Editing a nanobody against ParM

The starting design is a 118-residue nanobody that sits against a strand and adjoining loop of its target, the chromosome segregation protein ParM. All structures and binding outcomes here are computed predictions, with no affinity measurements behind them.

Target sequence: MNKKNRLSKNQKDALFILALLESKNKTNPVAVTKVRSMVESTRAGVLDPSNFRKGIHMLASRGLIEVGRYKDLSLAMKLTSLGRHDAAKIYRERTGEQLDIKNTEDEQITIFDNKEGLHHDI

Starting nanobody: EVQLVESGGGLVQPGGSLRLSCAASGYTSSISFIGWYRQAPGKGREFVAAIGRSGKTDYADSVKGRFTISRDNSKNTVYLQMNSLRAEDTAVYYCAATGESDIFTRYWGQGTQVTVSS

The predicted pose of the binder on its target:
């Protein structure tokens, strides 16, 4: 058995934090160190940074998150469409609410003009 | 536009070494970071190593101590020295680059196959 299909506790907590931030209309990439800090706060404990980063890269390799890098090479992350499915399931299991029902994000972001104005944006 | 071309892949025995090259061309002044990802059959694309404009580096835990990323600024080329190769290193290796105004990877090469097998 070379690869696990199950998400670790750290990975589930990271996905939950990203879903929570999206429920508050925070869809921008989030520093991995900030996500780790928020997970530590929910557990009242300390996480090994190297092990946490390994879990984040595994989430990315599975297509559940996208990983970016700031100029200092520190990592940032955001949910993909695929990862939002898993994150929404975890979010509902823990809070009893559906992630897709948040009305402010969907209503405020339907801007077709940005997708149509191609060469005028230069 | 930026183009990335990988080379140096091949077949090697376990414990062996390979050096991959990534030649960048086009508007290379827009590149902030260059790195390597790999993808084994049936698996997702996995981060391997990155090097920034300042020369700062980062590595996946699975390759630390075995792989070294370096850059030759005069040739716009990034290298990945891979030592102590193992069967699990078998993958297509992709050069990838991040633009200066974006934190996510914008440019990908076509890939070079690395096979570690006896």
């Amino acid at each position: 058995m070379n690869k696990k299909n199950r998400l670790s506790k750290n990975q589930k907590d990271a996905l939950f934090i990203l879903a929570l931030l999206e429920s508050k209309n925070k869809t921008n990439p989030v520093a991995v160190t900030k996500v780790r800090s928020m997970v530590e706060s929910t557990r009242a404990g300390v996480l090994d940074p190297s092990n946490f980063r390994k879990g984040i890269h595994m989430l990315a390799s599975r297509g559940l998150i996208e990983v970016g890098r700031y100029k200092d090479l520190s990592l940032a992350m955001k949910l993909t469409s695929l990862g939002r499915h898993d994150a929404a399931k975890i979010y509902r299991e823990r809070t009893g609410e559906q992630l897709d029902i948040k009305n402010t994000e969907d209503e405020q972001i339907t801007i077709f003009d940005n997708k149509e104005g191609l060469h005028h944006d230069i | 536009e930026v183009q990335l071309v990988e080379s140096g892949g091949g077949l090697v025995q376990p414990g062996g070494s390979l050096r991959l090259s990534c030649a960048a061309s086009g508007y290379t002044s827009s590149i902030s970071f260059i790195g390597w990802y790999r993808q084994a059959p049936g698996k997702g694309r996995e981060f391997v190593a990155a090097i920034g404009r300042s020369g700062k580096t980062d590595y996946a835990d699975s390759v630390k101590g075995r792989f070294t990323i370096s850059r030759d600024n005069s040739k716009n080329t990034v290298y990945l020295q891979m030592n102590s190769l193992r069967a699990e290193d078998t993958a297509v290796y992709y050069c990838a680059a991040t633009g200066e105004s974006d934190i996510f990877t914008r440019y990908w090469g076509q890939g070079t196959q690395v096979t570690v097998s006896s």

Numbering runs sequentially along each chain and follows no antibody scheme. From the nanobody's CDR3 loop, I103 and F104 cover target P29 and the strand from E66 to Y70. F33 in CDR1 and K56 and D58 in CDR2 meet the target between R69 and L73. In the framework, F47 rests against target H57 and R69, and D61 hydrogen-bonds to target S50. Each round makes one edit to the parent sequence, meaning the best design so far.

Round 1 tries D58→N in CDR2, where the aspartate lies against target R69 and forms a salt bridge with it. The edit is predicted to weaken binding greatly. No reliable pose emerges for the variant. Asparagine has nearly the shape of aspartate but no charge, which suggests that the charge is what matters.

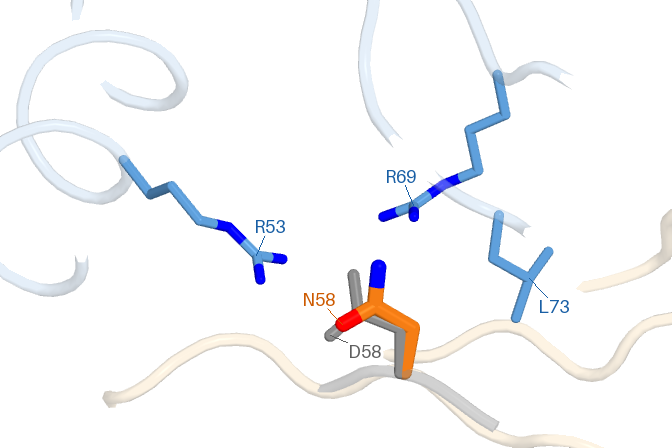
D58→N is laid onto the parent's pose near target R53, R69 and L73, with the old side chain gray, the new one orange and target residues blue. Here and below, any dashes link polar atoms that lie close in one sampled model; the description keeps to bonds found in a majority of the models.

Round 2 makes I103→W in CDR3. The isoleucine touches target P29, G68, R69 and Y70, and its backbone hydrogen-bonds to that of R69. Much weaker binding is predicted, and the nanobody's placement becomes uncertain. The indole is probably too bulky for a spot where the two backbones come so close.

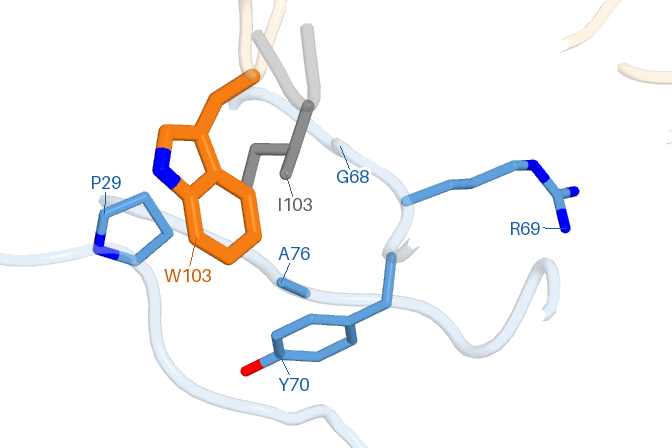
I103→W is shown with target P29, G68, R69 and Y70.

In round 3, F104→W enlarges the CDR3 ring that lies across target P29, E66, V67, G68 and K78. Predicted binding is about the same, so the parent sequence keeps phenylalanine. Tryptophan reaches the same residues from a shifted pose, implying that this patch accepts a larger ring without rewarding it.

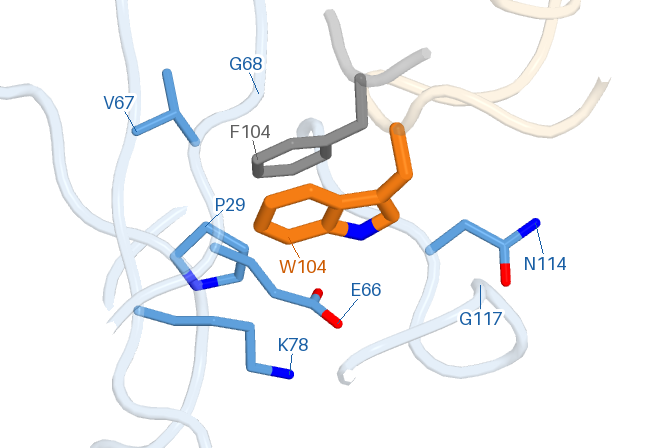
F104→W is shown with target P29, E66, V67, G68 and K78.

Round 4 tests D58→F, replacing the salt-bridge partner of target R69 with an aromatic ring. This is predicted to weaken binding sharply, and the complex cannot be modelled with confidence. A ring can stack against arginine, but here that seems no substitute for an opposite charge.

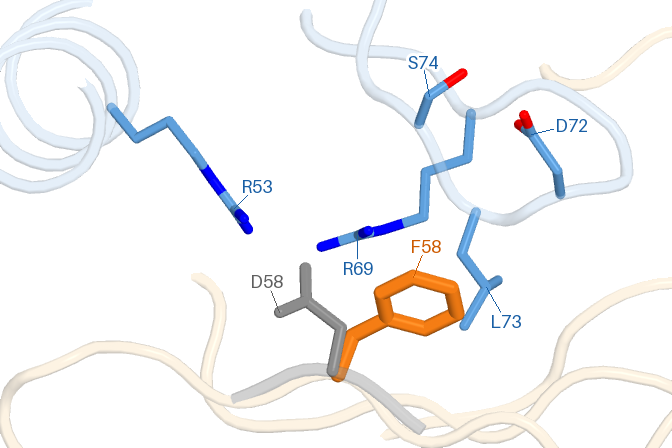
D58→F is laid onto the parent's pose near target R53, R69 and L73.

Round 5 brings F104→I to the CDR3 contact with target P29, K78 and the strand from E66 to G68. The prediction is weaker binding, with no dependable pose. A shorter, branched side chain may be unable to span the surface that a flat ring covers.

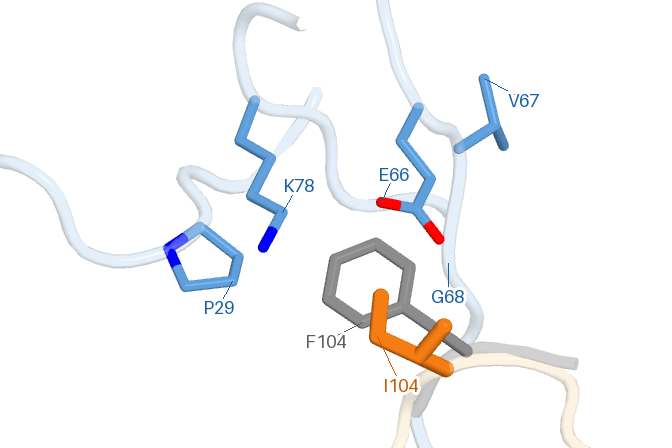
F104→I is laid onto the parent's pose beside target P29, E66, G68 and K78.

Round 6 makes G52→N in CDR2, where glycine only grazes target L73. The edit is predicted to strengthen binding, and it enters the parent sequence. Asparagine leans on L73 and hydrogen-bonds to the backbone of target K71. As the pose shifts, nanobody A50 meets L73, while F47 leaves target H57 and D58 loses its packing against R69 but keeps the salt bridge. A small side chain plausibly fills space that glycine leaves empty, though the hydrogen bond's own share is unclear.

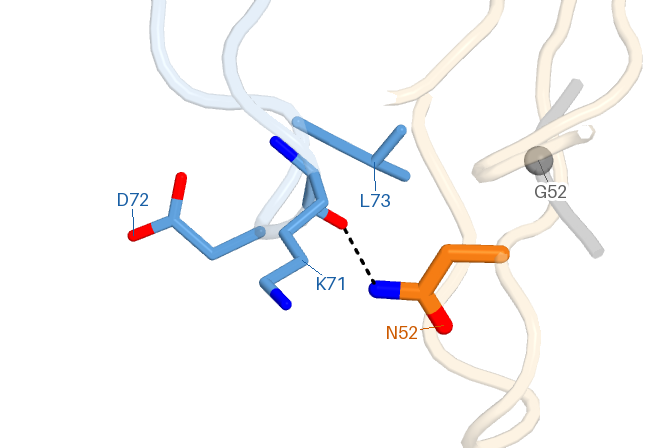
G52→N is shown with target K71, D72 and L73.

Round 7 tries F104→M. In the current parent, the ring touches target M77 as well as P29, E66, V67, G68 and K78. Binding is predicted to weaken. Methionine keeps all these neighbours and adds target A76, so lost contacts cannot be the explanation. A flexible chain may fit less snugly than a rigid ring and cost more to hold still.

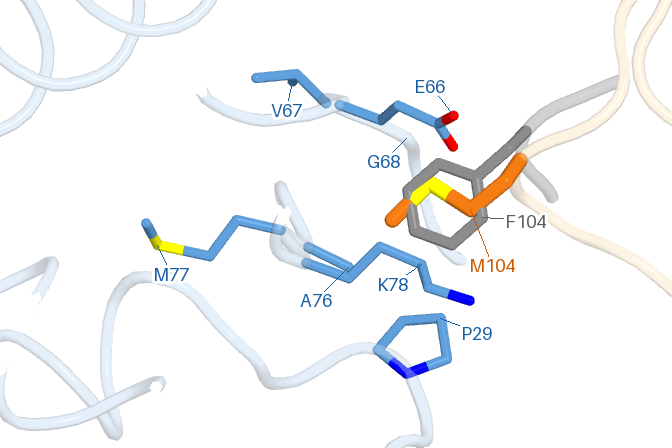
F104→M is shown with target P29, E66 to G68, and A76 to K78.

In round 8, K56→R changes the CDR2 lysine that hydrogen-bonds to the backbone of target D72. The binding prediction hardly moves, and lysine stays. Arginine makes the same bond, while a shift in pose brings nanobody D58 against target L73. Either long, basic donor appears adequate.

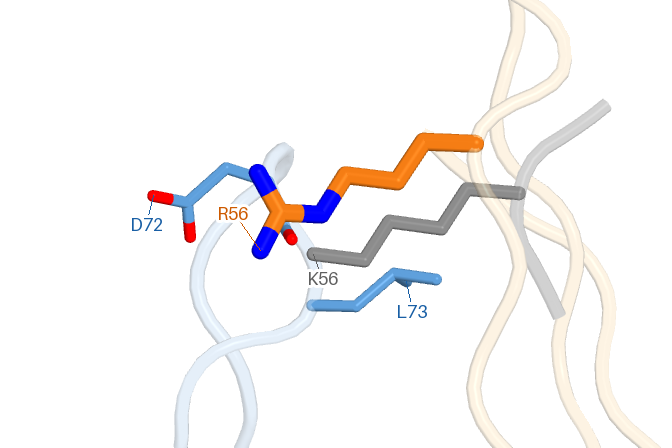
K56→R is shown with target D72 and L73.

Round 9 applies S54→G to a CDR2 serine with no lasting hold on the target. Predicted binding is essentially unchanged, and the edit is not kept. Glycine makes no stable contact either, so the hydroxyl probably contributes little.

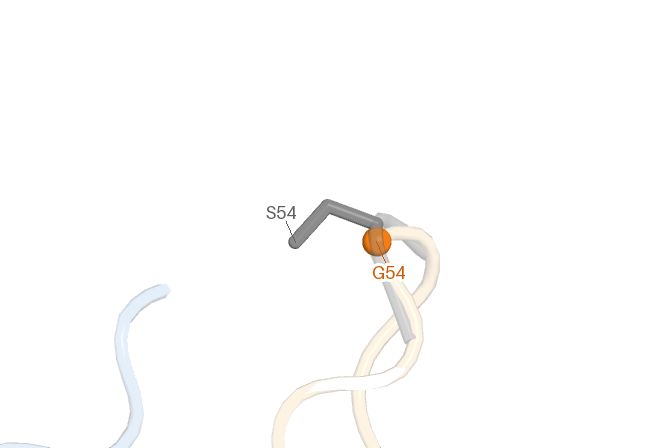
S54→G is shown with no target residue near enough to draw.

Round 10 makes D58→Y at the salt bridge to target R69. A large loss of binding is predicted, and no trustworthy pose is found. An amide, a plain ring and a hydroxyl-bearing ring have now all fared alike here, pointing to the missing negative charge as the common cause.

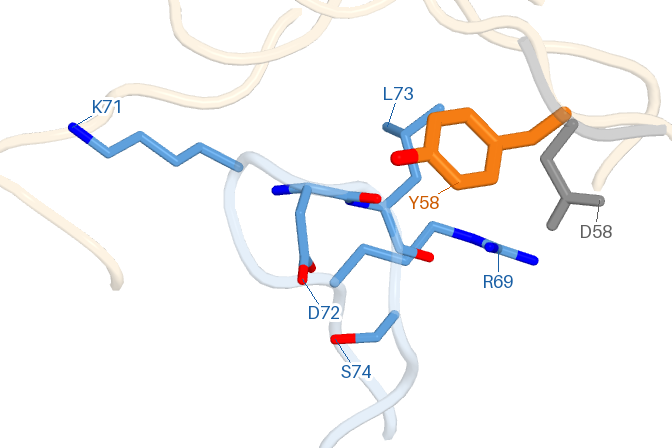
D58→Y is laid onto the parent's pose near target R69, D72 and L73.

Round 11 tests I103→S, shortening the CDR3 side chain that nestles against target P29, R69 and Y70. This is predicted to weaken binding. In a shifted pose, serine hydrogen-bonds to the R69 backbone but gives up the packing. Taken with the tryptophan result, this suggests a site suited to a medium-sized hydrophobic group.

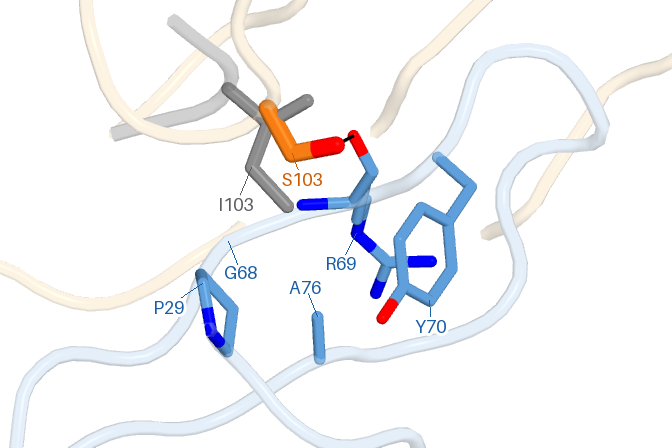
I103→S is shown with target P29, G68, R69 and Y70.

In round 12, F104→D puts a carboxylate in place of the ring covering target P29, E66 to G68, M77 and K78. Predicted binding falls steeply. The pose changes, leaving aspartate off that patch and only brushing target H119. Losing the hydrophobic surface is the likely cost, perhaps compounded by repulsion from target E66.

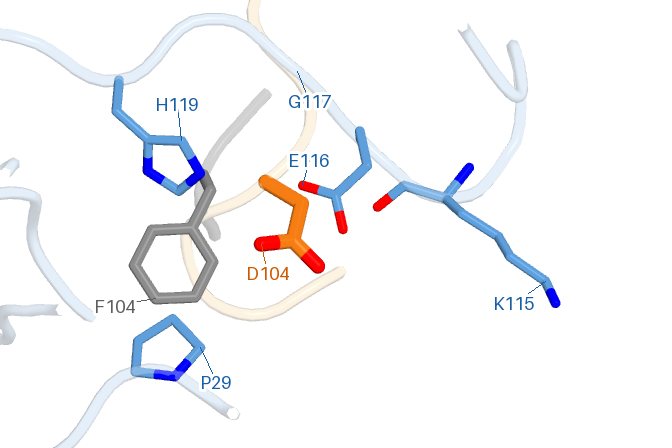
F104→D is shown with the parent laid onto the new pose, near target P29, K115, E116 and H119.

Round 13 tries N52→F, where the CDR2 asparagine touches target L73 and bonds to the K71 backbone. The edit is predicted to weaken binding severely. The variant has no convincing placement, probably because a phenyl ring overfills the space beside the target loop.

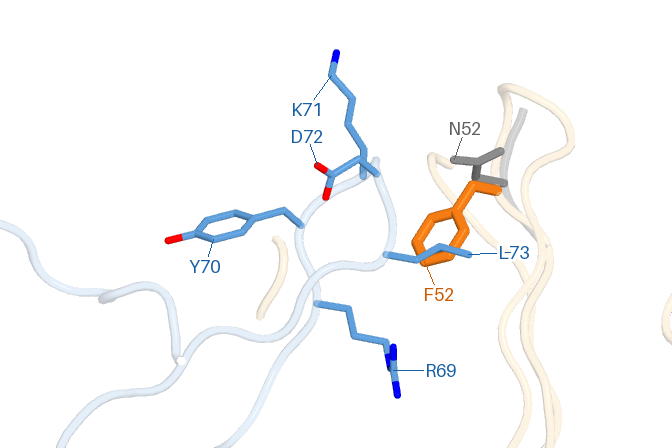
N52→F is laid onto the parent's pose beside target R69 through L73.

Round 14 moves to CDR1 with F33→H, at a ring that now contacts target R69 and L73. Binding is predicted to stay about level, and the parent sequence is unchanged. Histidine retains both contacts, while nanobody I103 trades target P29 for G68. The position evidently does not depend on phenylalanine in particular.

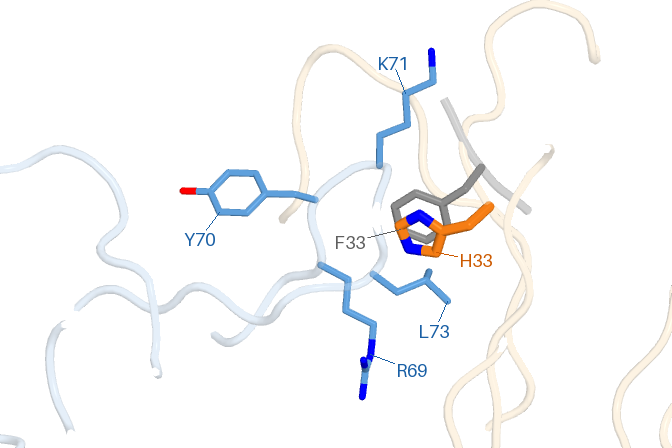
F33→H is shown with target R69, Y70, K71 and L73.

Round 15 makes T105→P at a CDR3 residue that has no consistent contact with the target. Stronger binding is predicted, and proline joins N52 in the parent sequence. It too lacks a steady contact, though the pose shifts and nanobody D58 comes to rest on target L73. The contacts do not readily explain the gain. Because proline restricts the backbone, it may help hold neighbouring I103 and F104 in their binding shape.

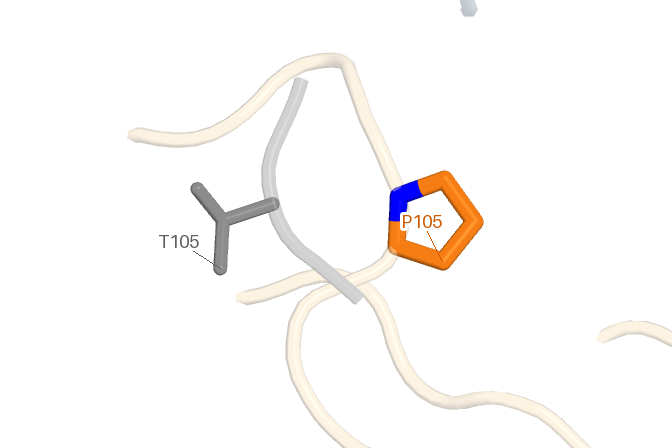
T105→P is shown with the parent laid onto the new pose and no target residue near enough to draw.

In round 16, D102→Y replaces a CDR3 aspartate that just skims target R69. The change is predicted to weaken binding. Tyrosine finds no stable partner. Elsewhere, nanobody F47 regains target H57, I103 regains G68, and D58 moves its packing from L73 to R69. These changes offer no clear cause, but the aspartate may support the loop's shape or complement the positive charge nearby.

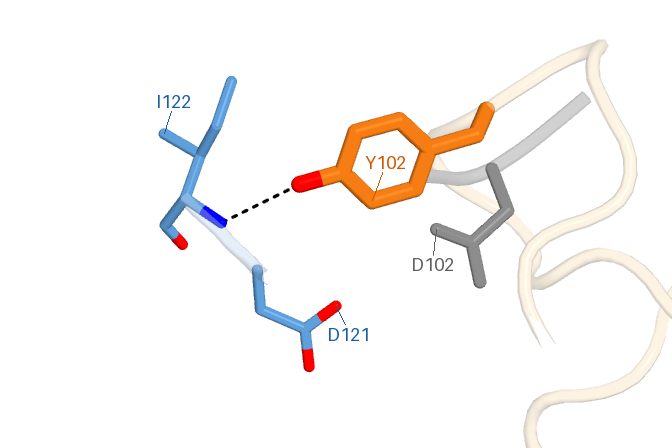
D102→Y is shown with target D121 and I122.

Round 17 tests E100→D, shortening a CDR3 acid in glancing contact with target K71. No real change in binding is predicted, so glutamate remains. Aspartate touches K71 just as lightly, and nanobody S32 also settles against that lysine. Side-chain length seems unimportant at this edge of the interface.

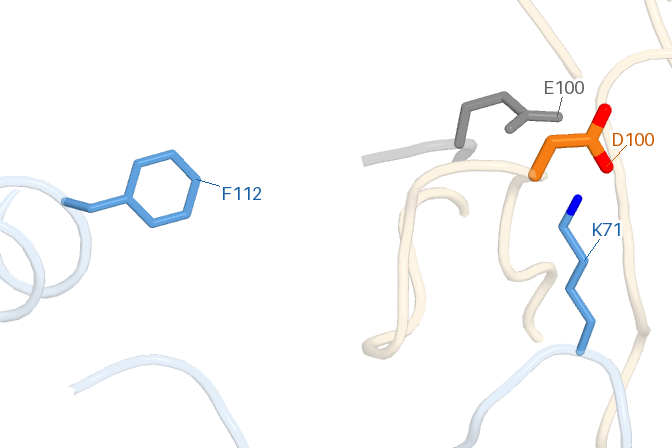
E100→D is shown with target K71 and F112.

Round 18 makes F33→I in CDR1, where the parent's ring lies against target R69, K71 and L73. This is predicted to strengthen binding, and it is carried forward. Isoleucine keeps R69 and L73 but releases K71. Around it, nanobody F47 gains packing with target H57, K56 with L73 and D58 with R69, while A50 and D58 come away from L73. A compact, branched side chain may let its neighbours seat better than either the phenylalanine or the histidine ring does.

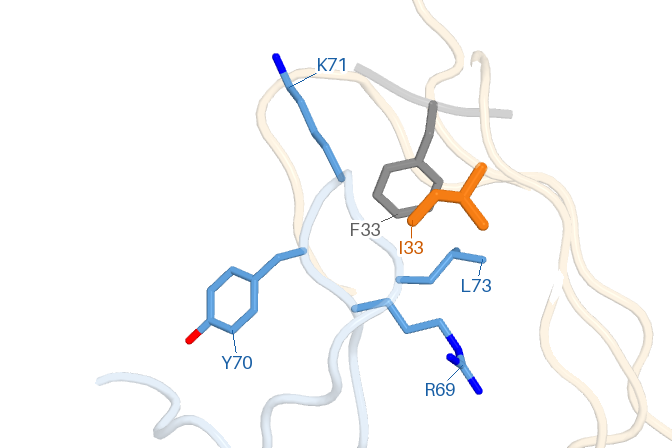
F33→I is shown with target R69, Y70, K71 and L73.

Round 19 tries N52→S at the CDR2 residue that bonds to the backbone of target K71 and rests on L73. Predicted binding is much the same, and asparagine is retained. Serine keeps the L73 contact without the hydrogen bond. The earlier gain over glycine may therefore owe more to a small side chain filling the space than to that bond.

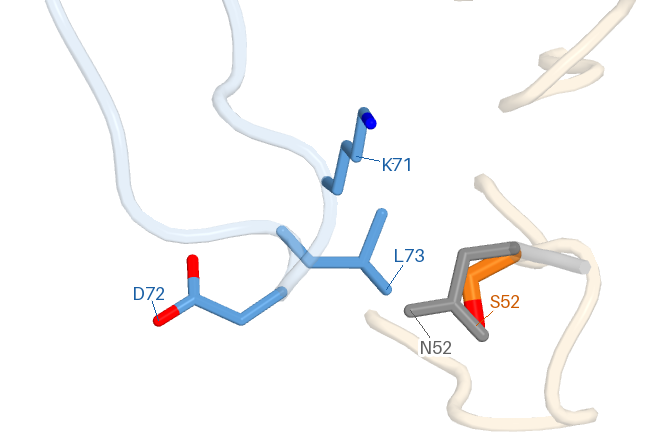
N52→S is shown with target K71, D72 and L73.

The best design overall is F33→I + G52→N + T105→P. It has a confidently modelled interface and is predicted to bind far more strongly than the starting nanobody.

Final nanobody: EVQLVESGGGLVQPGGSLRLSCAASGYTSSISIIGWYRQAPGKGREFVAAINRSGKTDYADSVKGRFTISRDNSKNTVYLQMNSLRAEDTAVYYCAATGESDIFPRYWGQGTQVTVSS

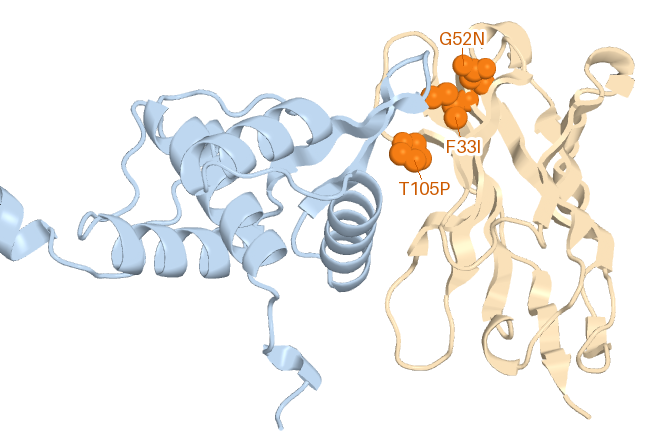
The final complex shows ParM in pale blue and the nanobody in pale orange, with the side chains from F33→I + G52→N + T105→P as orange spheres.

The predictions favor a binder that surrounds target R69 and L73 while covering the patch between P29 and K78. R69 calls for a negative charge at nanobody position 58, supported by packing from I33, F47 and A50. Along the target strand, the preference is for a medium hydrophobic residue at binder position 103, its backbone paired with R69, and an aromatic ring at 104, followed by proline at 105. Beside target K71 to L73, the favored binder residues are isoleucine at 33, a small side chain such as asparagine or serine at 52, and lysine or arginine at 56 to reach the D72 backbone.

The modest edits tried at binder positions 54 and 100 make little predicted difference. The changes the predictions argue against are removing the charge at 58, placing bulky rings at 52, 102 or 103, shrinking 103 to a small polar residue, and giving up the ring at 104, above all for an acid.